The site considered here, on an LppA-like lipoprotein from Curtobacterium, posed a problem of mixed chemistry. Its strands exposed tyrosines and a leucine among arginines, a lysine and acidic residues, and a neighbouring helical stretch added more carboxylates. A binder had to cover the nonpolar surface without stranding those charges away from water or a partner.

Target sequence: MDADTAKQQMIEAVDDATKRLGGEWKARTGPDYPEDCELEDGTPGAQWRYLTGSTIEGSPDEDATRMEEHWKSQGMQVVRRESSDGPAVIGSGGGKIASISAYAYPGNYTVQAVSLCFPGNADDIAEDLSGE

Starting sequence of the 68-residue minibinder: MLKIKERYIKYVDGKKATIYISEDDEGDISIAIFYRGNLLYIQISPDGDVLENPMEKDELELLKKILQ

Computed backbone of the complex, before any changes:
Amino acid sequence: MDADTAKQQMIEAVDDATKRLGGEWKARTGPDYPEDCELEDGTPGAQWRYLTGSTIEGSPDEDATRMEEHWKSQGMQVVRRESSDGPAVIGSGGGKIASISAYAYPGNYTVQAVSLCFPGNADDIAEDLSGE
Amino acid sequence: MLKIKERYIKYVDGKKATIYISEDDEGDISIAIFYRGNLLYIQISPDGDVLENPMEKDELELLKKILQ
């Protein structure tokens, strides 16, 4: 997996999710923010993280159910959680990203994804990002 | 547009924490902390209002520890 492909697949997954939820979304972190990960052989690698948010009020239970069903249909394992702030769904696997989540919290919806791990050094990538 | 103003690396309990401080074009300050595979996020408006991302339980205590 190369860095650009990992990023592209993550961006597509997040864009698909936010399109389905509707409203306007604003990046809070990434999609070009790197973090450390382990490659399958245990050596150090890098992955992308993308967090976006929206102030929509939404339809929290319907929104969570829709995303749960959608990510399951893509072959993901999906966990649904409930809290006093609202429901959340977390999908993992499926072969294109490490994970994606949606927190359907009225006034503070978030979608966050983590890309597949790729060969690279997260600190080197972050240094280039911070200077620009 | 989100612009990174500062980046820090800190070790907490022997594990690396990477901290980004950034500002958007509305003047909101964002603190994004990568630690042990998690992202902890806080946004502070110019008015002093605070917005947090939904996080796992006890992550506020962890955030406090990392930022000290």

All structures and effects on binding were computed with a model, not measured.

The starting binder presented a set of strands to the target. Its I4, Y20 and F34 gathered around target Y33, its L39 and Y41 covered target L51, and its residues 51 to 54 ran past target N108, Y103 and Y105. Salt bridges joined binder K16 to target D36 and D123, and binder D24 and E26 to target K26. Each design was made by mutating the best binder so far, called the parent sequence.

Computed scoring placed P54->F below the parent sequence. The loop proline had rested against target Y103 and Y105, whereas the phenylalanine left Y105 and lay against target L51, Y103, T110 and Q112. Binder E52 gained a salt bridge to target R28, but binder L51 and E52 both lost their hold on target N108. The larger ring probably found room at the expense of the adjoining strand, and the proline was retained.

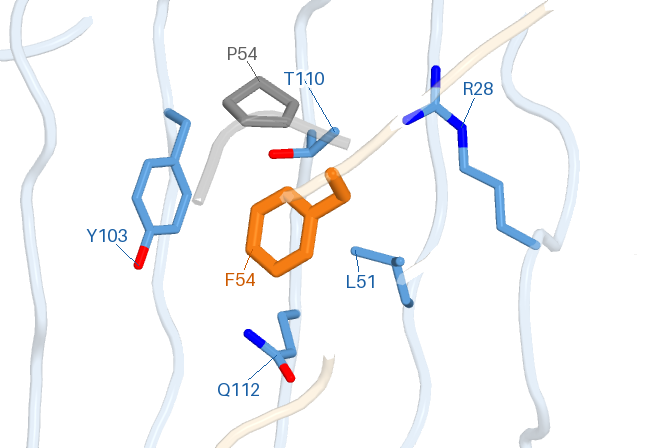
P54->F with the old binder laid onto the new pose, showing the old side chain in gray, the new one in orange and target R28, L51, Y103, T110 and Q112 in blue. Each close-up shows one of several predicted models, with close polar atoms joined by dashes; the text follows the consensus of the predictions, so the two can differ.

The predicted affinity conferred by K5->L + E52->Y exceeded that of the parent sequence, and both mutations were carried forward. Position 5, in the first strand, had no persistent target contact before or after, and position 52, in the fifth, kept its backbone hydrogen bond to target N108. Elsewhere, binder D28 gained a salt bridge to target K26, while binder E56 lost one to target R81. These contacts did not clearly explain the gain, and neither mutation could be credited alone.

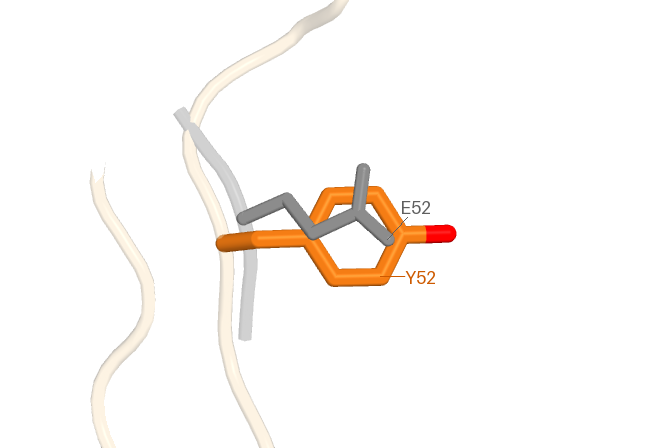
E52->Y, with no target residue near enough to be drawn.

Introduced into the parent sequence, M55->G produced a gain in modelled binding and was kept. The loop methionine had made no lasting contact, and the glycine only grazed target Y105, but neighbouring binder P54 now reached target N108 and T110 as well. Glycine allows backbone angles that other residues disfavor, so it may have let the proline settle more fully against the target.

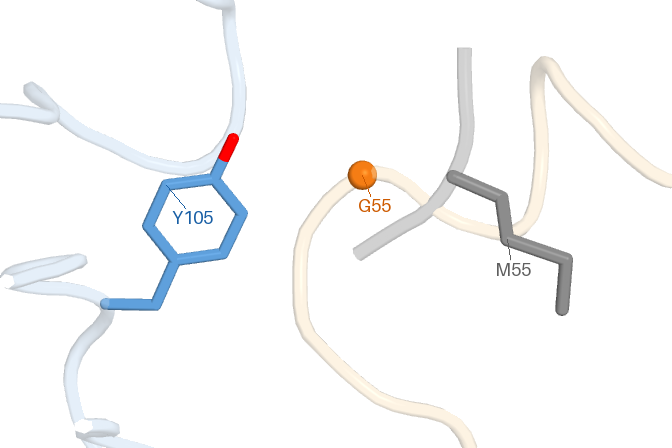
M55->G beside target Y105.

With Y20->F, the binder was predicted to be on par with the parent sequence, which stayed unchanged. Either ring at this second-strand position lay against target Y33 and A126, suggesting that the hydroxyl contributed little. A salt bridge also appeared between binder K57 and target D85, with no net benefit.

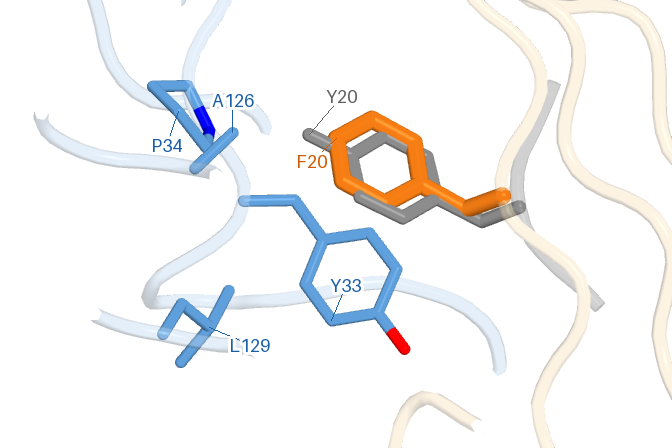
Y20->F with target Y33, P34, A126 and L129.

The calculation put N53->S below the parent sequence. The loop asparagine had hydrogen-bonded to target R28 and leaned on target L51, while serine kept only a glancing contact with that leucine. Although still polar, it was apparently too short to fill the same role.

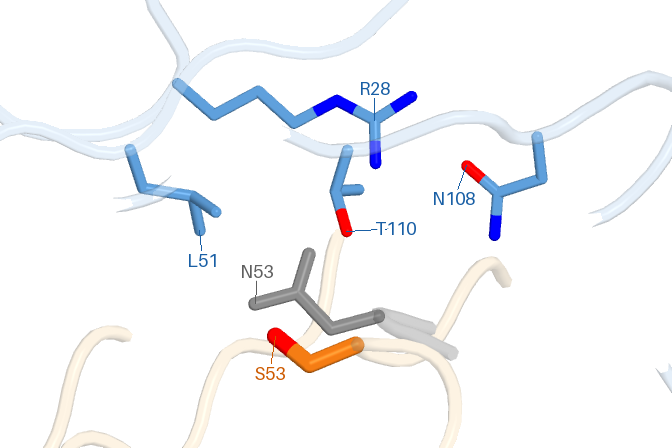
N53->S with target R28, L51, N108 and T110.

The affinity expected from R7->K + L39->I trailed that of the parent sequence by a wide margin. In the first strand, lysine kept the arginine's contact with target A126 and added a salt bridge to target E127. In the fourth, isoleucine still met target T29 and R49 but lost target L51. Branching closer to the backbone may have spoiled the fit at position 39, although the paired mutations left the blame uncertain.

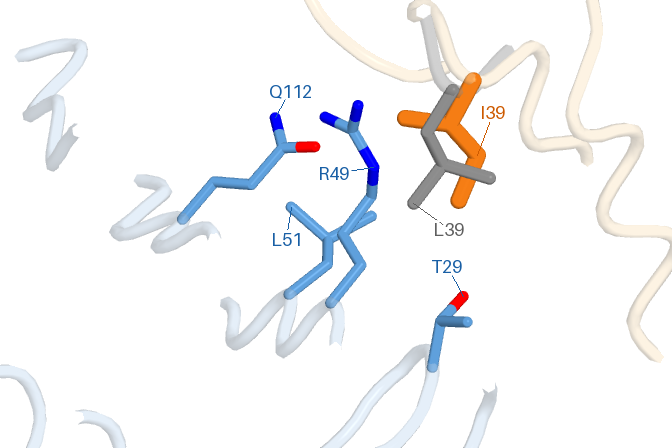
L39->I with target T29, R49, L51 and Q112.

Placed in the parent sequence, A32->Q made no net difference to predicted binding and was not adopted. The third-strand alanine had only brushed target T29. Glutamine lay against target T29 and Y33 and hydrogen-bonded to the backbone of target R28. The cost of ordering and desolvating a long polar side chain may have cancelled what those contacts offered.

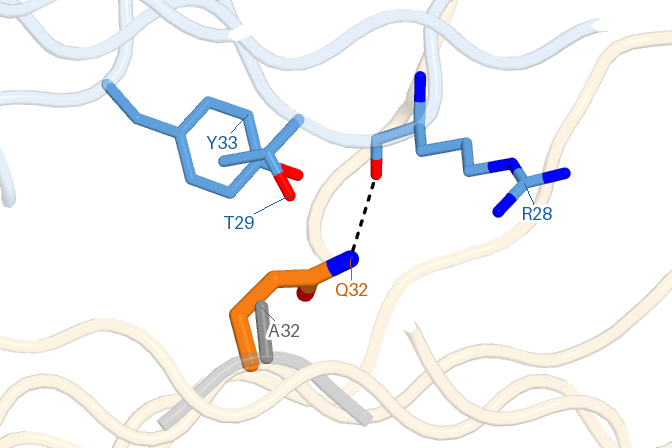
A32->Q with target R28, T29 and Y33.

The design carrying I4->H + R7->M was predicted to bind more loosely than the parent sequence. Histidine preserved the isoleucine's contacts with target Y33 and L129 and added hydrogen bonds to target D32 and Y33. Methionine, further along the first strand, touched target E127 as well as A126. Other contacts formed elsewhere, but binder N53 lost its hydrogen bond to target R28. That loss, or the burial of a polar ring, could have outweighed the additions; the two mutations were not separated.

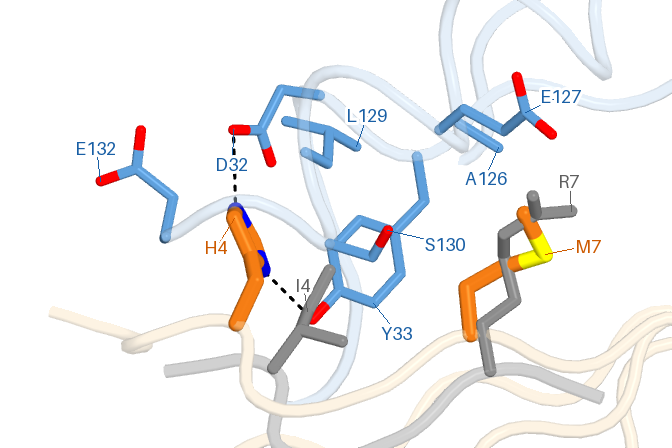
I4->H + R7->M with target D32, Y33, A126, E127, L129 and S130.

Scoring against the target placed L51->I below the parent sequence in predicted binding. This fifth-strand binder leucine had sat against target N108, whereas isoleucine only skimmed target N108 and R28. Since the two side chains are isomers, the loss pointed to shape more than to hydrophobicity.

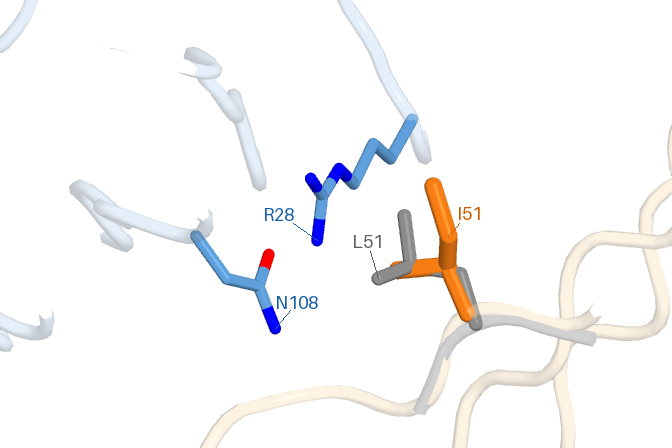
Binder mutation L51->I with target R28 and N108.

The computed affinity of N53->A fell far short of that of the parent sequence. Alanine gave up both the hydrogen bond to target R28 and the contact with target L51. Its neighbours changed too: binder Y52 exchanged its backbone hydrogen bond to target N108 for simple packing, and binder P54 left target Y103 and Y105. The asparagine thus seemed to help position the whole segment, a job that serine had partly preserved.

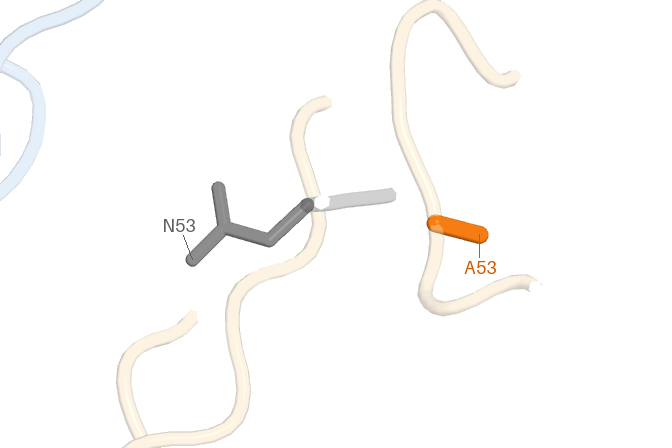
N53->A with the old binder laid onto the new pose and no target residue close enough to be drawn.

Introducing K16->R + S22->W into the parent sequence produced a large loss in predicted binding. In the second strand, K16 had bridged target D36 and D123, and S22 had hydrogen-bonded to target Y33. The mutant could not be placed reliably on the target, so there were no new contacts to interpret. Crowding by tryptophan in a serine's space was plausible, but an effect of the arginine could not be excluded.

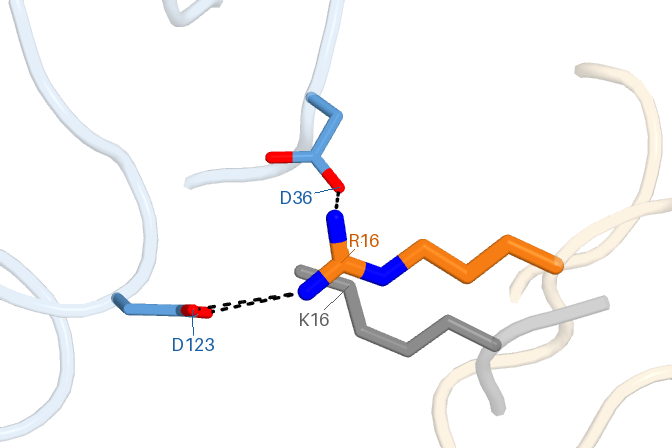
K16->R with target D36 and D123.

A32->S gave a binder predicted to be tighter than the parent sequence, and it was carried forward. Where alanine had scarcely reached target T29, serine sat against it and formed a hydrogen bond. Unlike the earlier glutamine, it probably supplied a polar partner with little added bulk or flexibility.

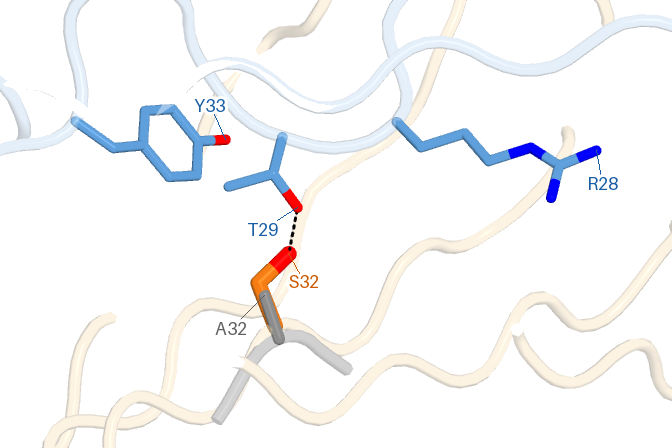
A32->S with target R28, T29 and Y33.

The model ranked P54->A below the parent sequence. Alanine stayed against target Y103 and Y105 but lost the proline's contacts with target N108 and T110. With both a larger and a smaller replacement disfavored, proline's compact ring and restricted backbone appeared well matched to this patch.

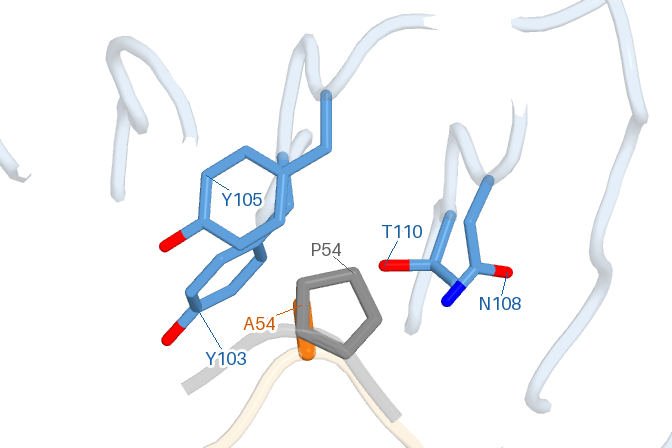
P54->A with target Y103, Y105, N108 and T110.

The modelled affinity of S32->E lagged far behind that of the parent sequence. Glutamate still touched target T29 but made no hydrogen bond to it. Binder L2 also lost target A27 and T29, and binder L51 lost target N108. Because the similarly sized glutamine had been tolerated in an earlier design, a partly buried negative charge was a likelier cause than bulk.

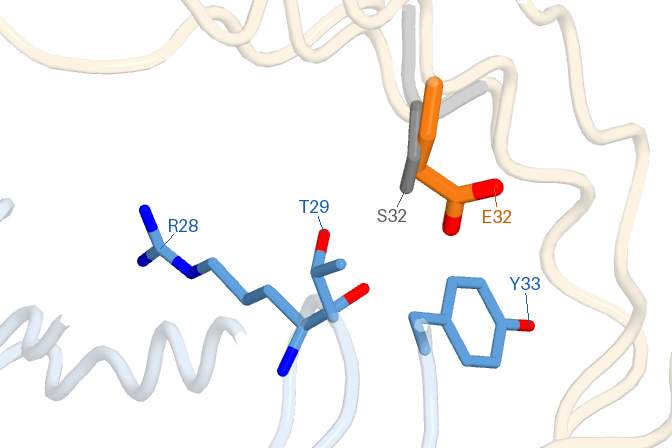
S32->E with target R28, T29 and Y33.

Added to the parent sequence, I4->L + Y20->F left computed binding about the same, and neither mutation was kept. Leucine held target L129 but gave up target Y33 and S130, while phenylalanine stayed on target Y33 and gained target P34. Binder F34 also reached that proline, and binder S30 hydrogen-bonded to the backbone of target R28. The gains and losses may simply have balanced.

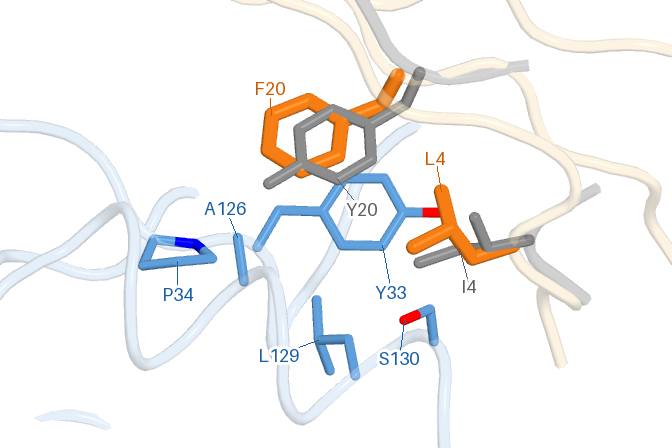
I4->L + Y20->F with target Y33, P34, A126, L129 and S130.

N53->S, now in the background containing S32, was again predicted to bind more loosely than the parent sequence. Here the asparagine touched target L51 without hydrogen-bonding to target R28, so that bond could not be the whole reason for preferring it. Serine made no stable contact, binder L51 and the Y52 backbone released target N108 (though Y52 now packed against it), and binder I4 lost target S130. This again suggested that asparagine helped seat its neighbours.

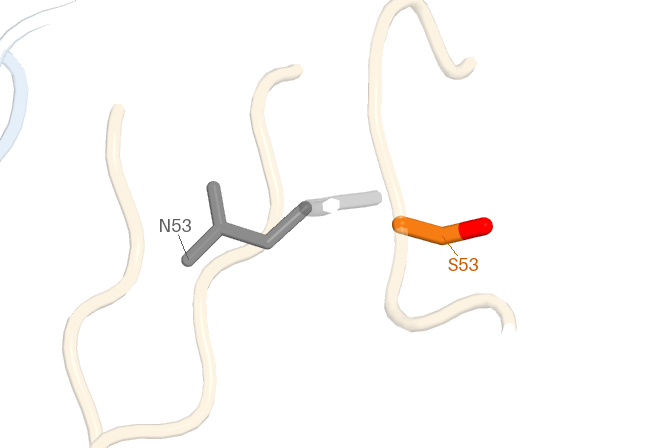
N53->S with the old binder laid onto the new pose and no target residue within drawing range.

Scoring put Y20->I far below the parent sequence in predicted binding. Isoleucine still contacted target Y33, but binder S22 lost its hydrogen bond to that tyrosine, binder S32 its packing against target T29, and binder L2 its contact with target A27. Given that phenylalanine had been tolerated, a flat aromatic ring probably supported the surrounding interface in a way that a branched aliphatic group could not.

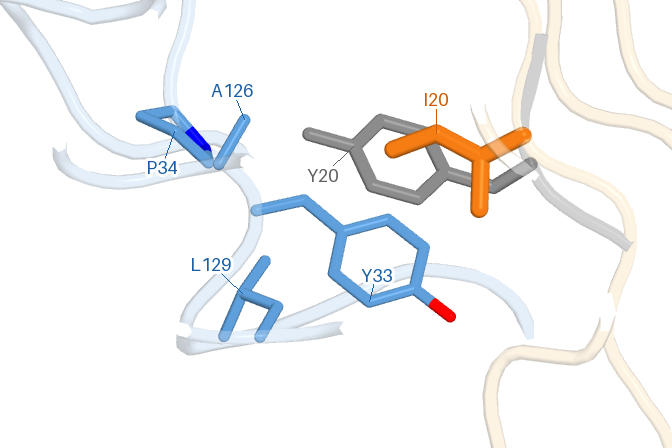
Y20->I with target Y33, P34, A126 and L129.

The affinity predicted for L39->T was far lower than that of the parent sequence. Leucine's packing against target T29, R49 and L51 was replaced by hydrogen bonds to target R49 and Q112. Binder I4 also lost target S130, and binder P54 lost target N108. Polar bonds appeared to be poor compensation for nonpolar coverage. Threonine, like isoleucine, branches at the beta carbon, and neither reached target L51.

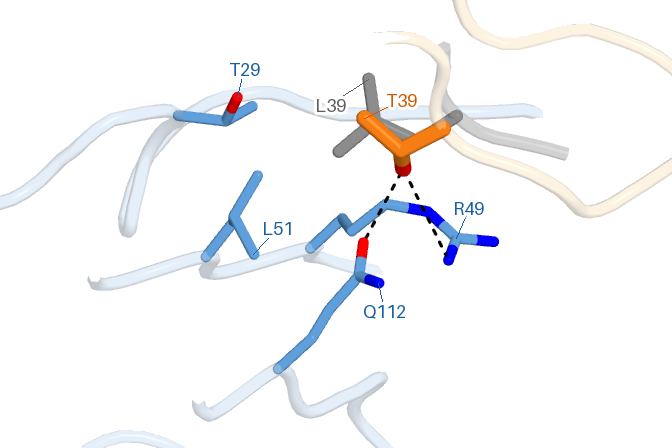
L39->T with target T29, R49, L51 and Q112.

Built into the parent sequence, S22->A + L51->P caused a large loss in expected binding. Alanine removed the hydrogen bond to target Y33, and proline abandoned target N108 for a faint contact with target R28. New contacts from binder L2 and S32 to target Y33 did not make up the difference. Proline lacks an amide hydrogen and may have disturbed the fifth strand, but either mutation could have been responsible.

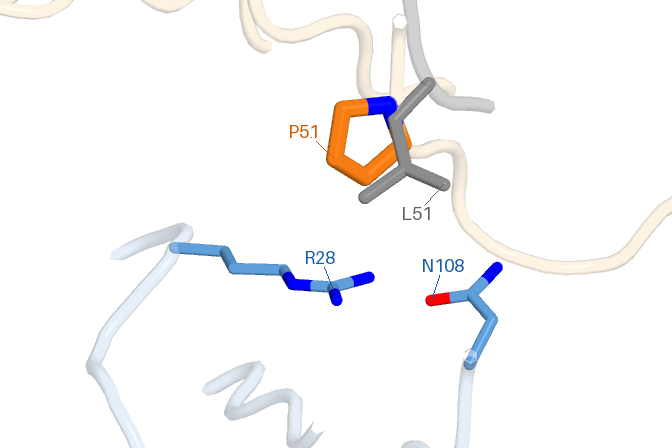
Binder mutation L51->P with target R28 and N108.

The best design overall carried K5->L + A32->S + E52->Y + M55->G. It was predicted to bind far better than the starting design, and its interface was modelled with confidence.

Final sequence: MLKILERYIKYVDGKKATIYISEDDEGDISISIFYRGNLLYIQISPDGDVLYNPGEKDELELLKKILQ

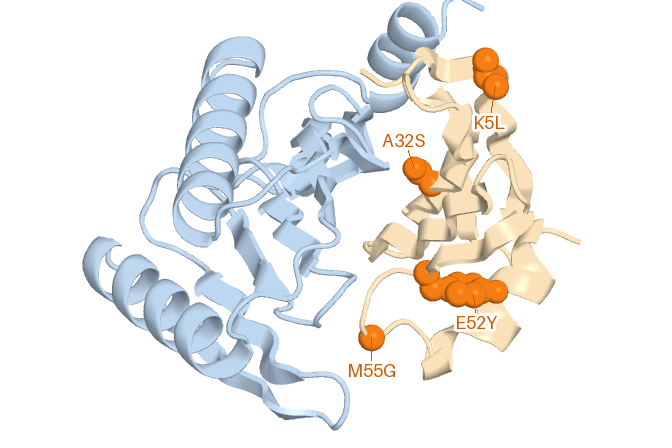
The whole final complex, with the target in pale blue, the binder in pale orange and the side chains that differ from the start as orange spheres.

Taken together, the predictions favored a closely fitted surface over target T29, Y33 and L51. On the binder, that meant an aromatic ring at 20, leucine at 39 and a small, neutral hydrogen-bonding side chain at 32. Toward target Y103, Y105 and N108, they favored binder leucine at 51, asparagine at 53, proline at 54 and glycine at 55, with the backbone of 52 bonded to the target asparagine. Binder L2, I4, F34 and Y41 supplied further packing and S22 a hydrogen bond, while K16 faced target D36 and D123 and binder D24, E26 and D28 surrounded target K26, although none of these positions was tested alone.

The predictions disfavored beta-branched replacements at binder positions 20, 39 and 51, a negative charge at 32, a shorter side chain at 53, and either a larger or a smaller residue in place of proline at 54. Extra hydrogen bonds and salt bridges were no assurance of better predicted binding, particularly when existing packing was given up to make them.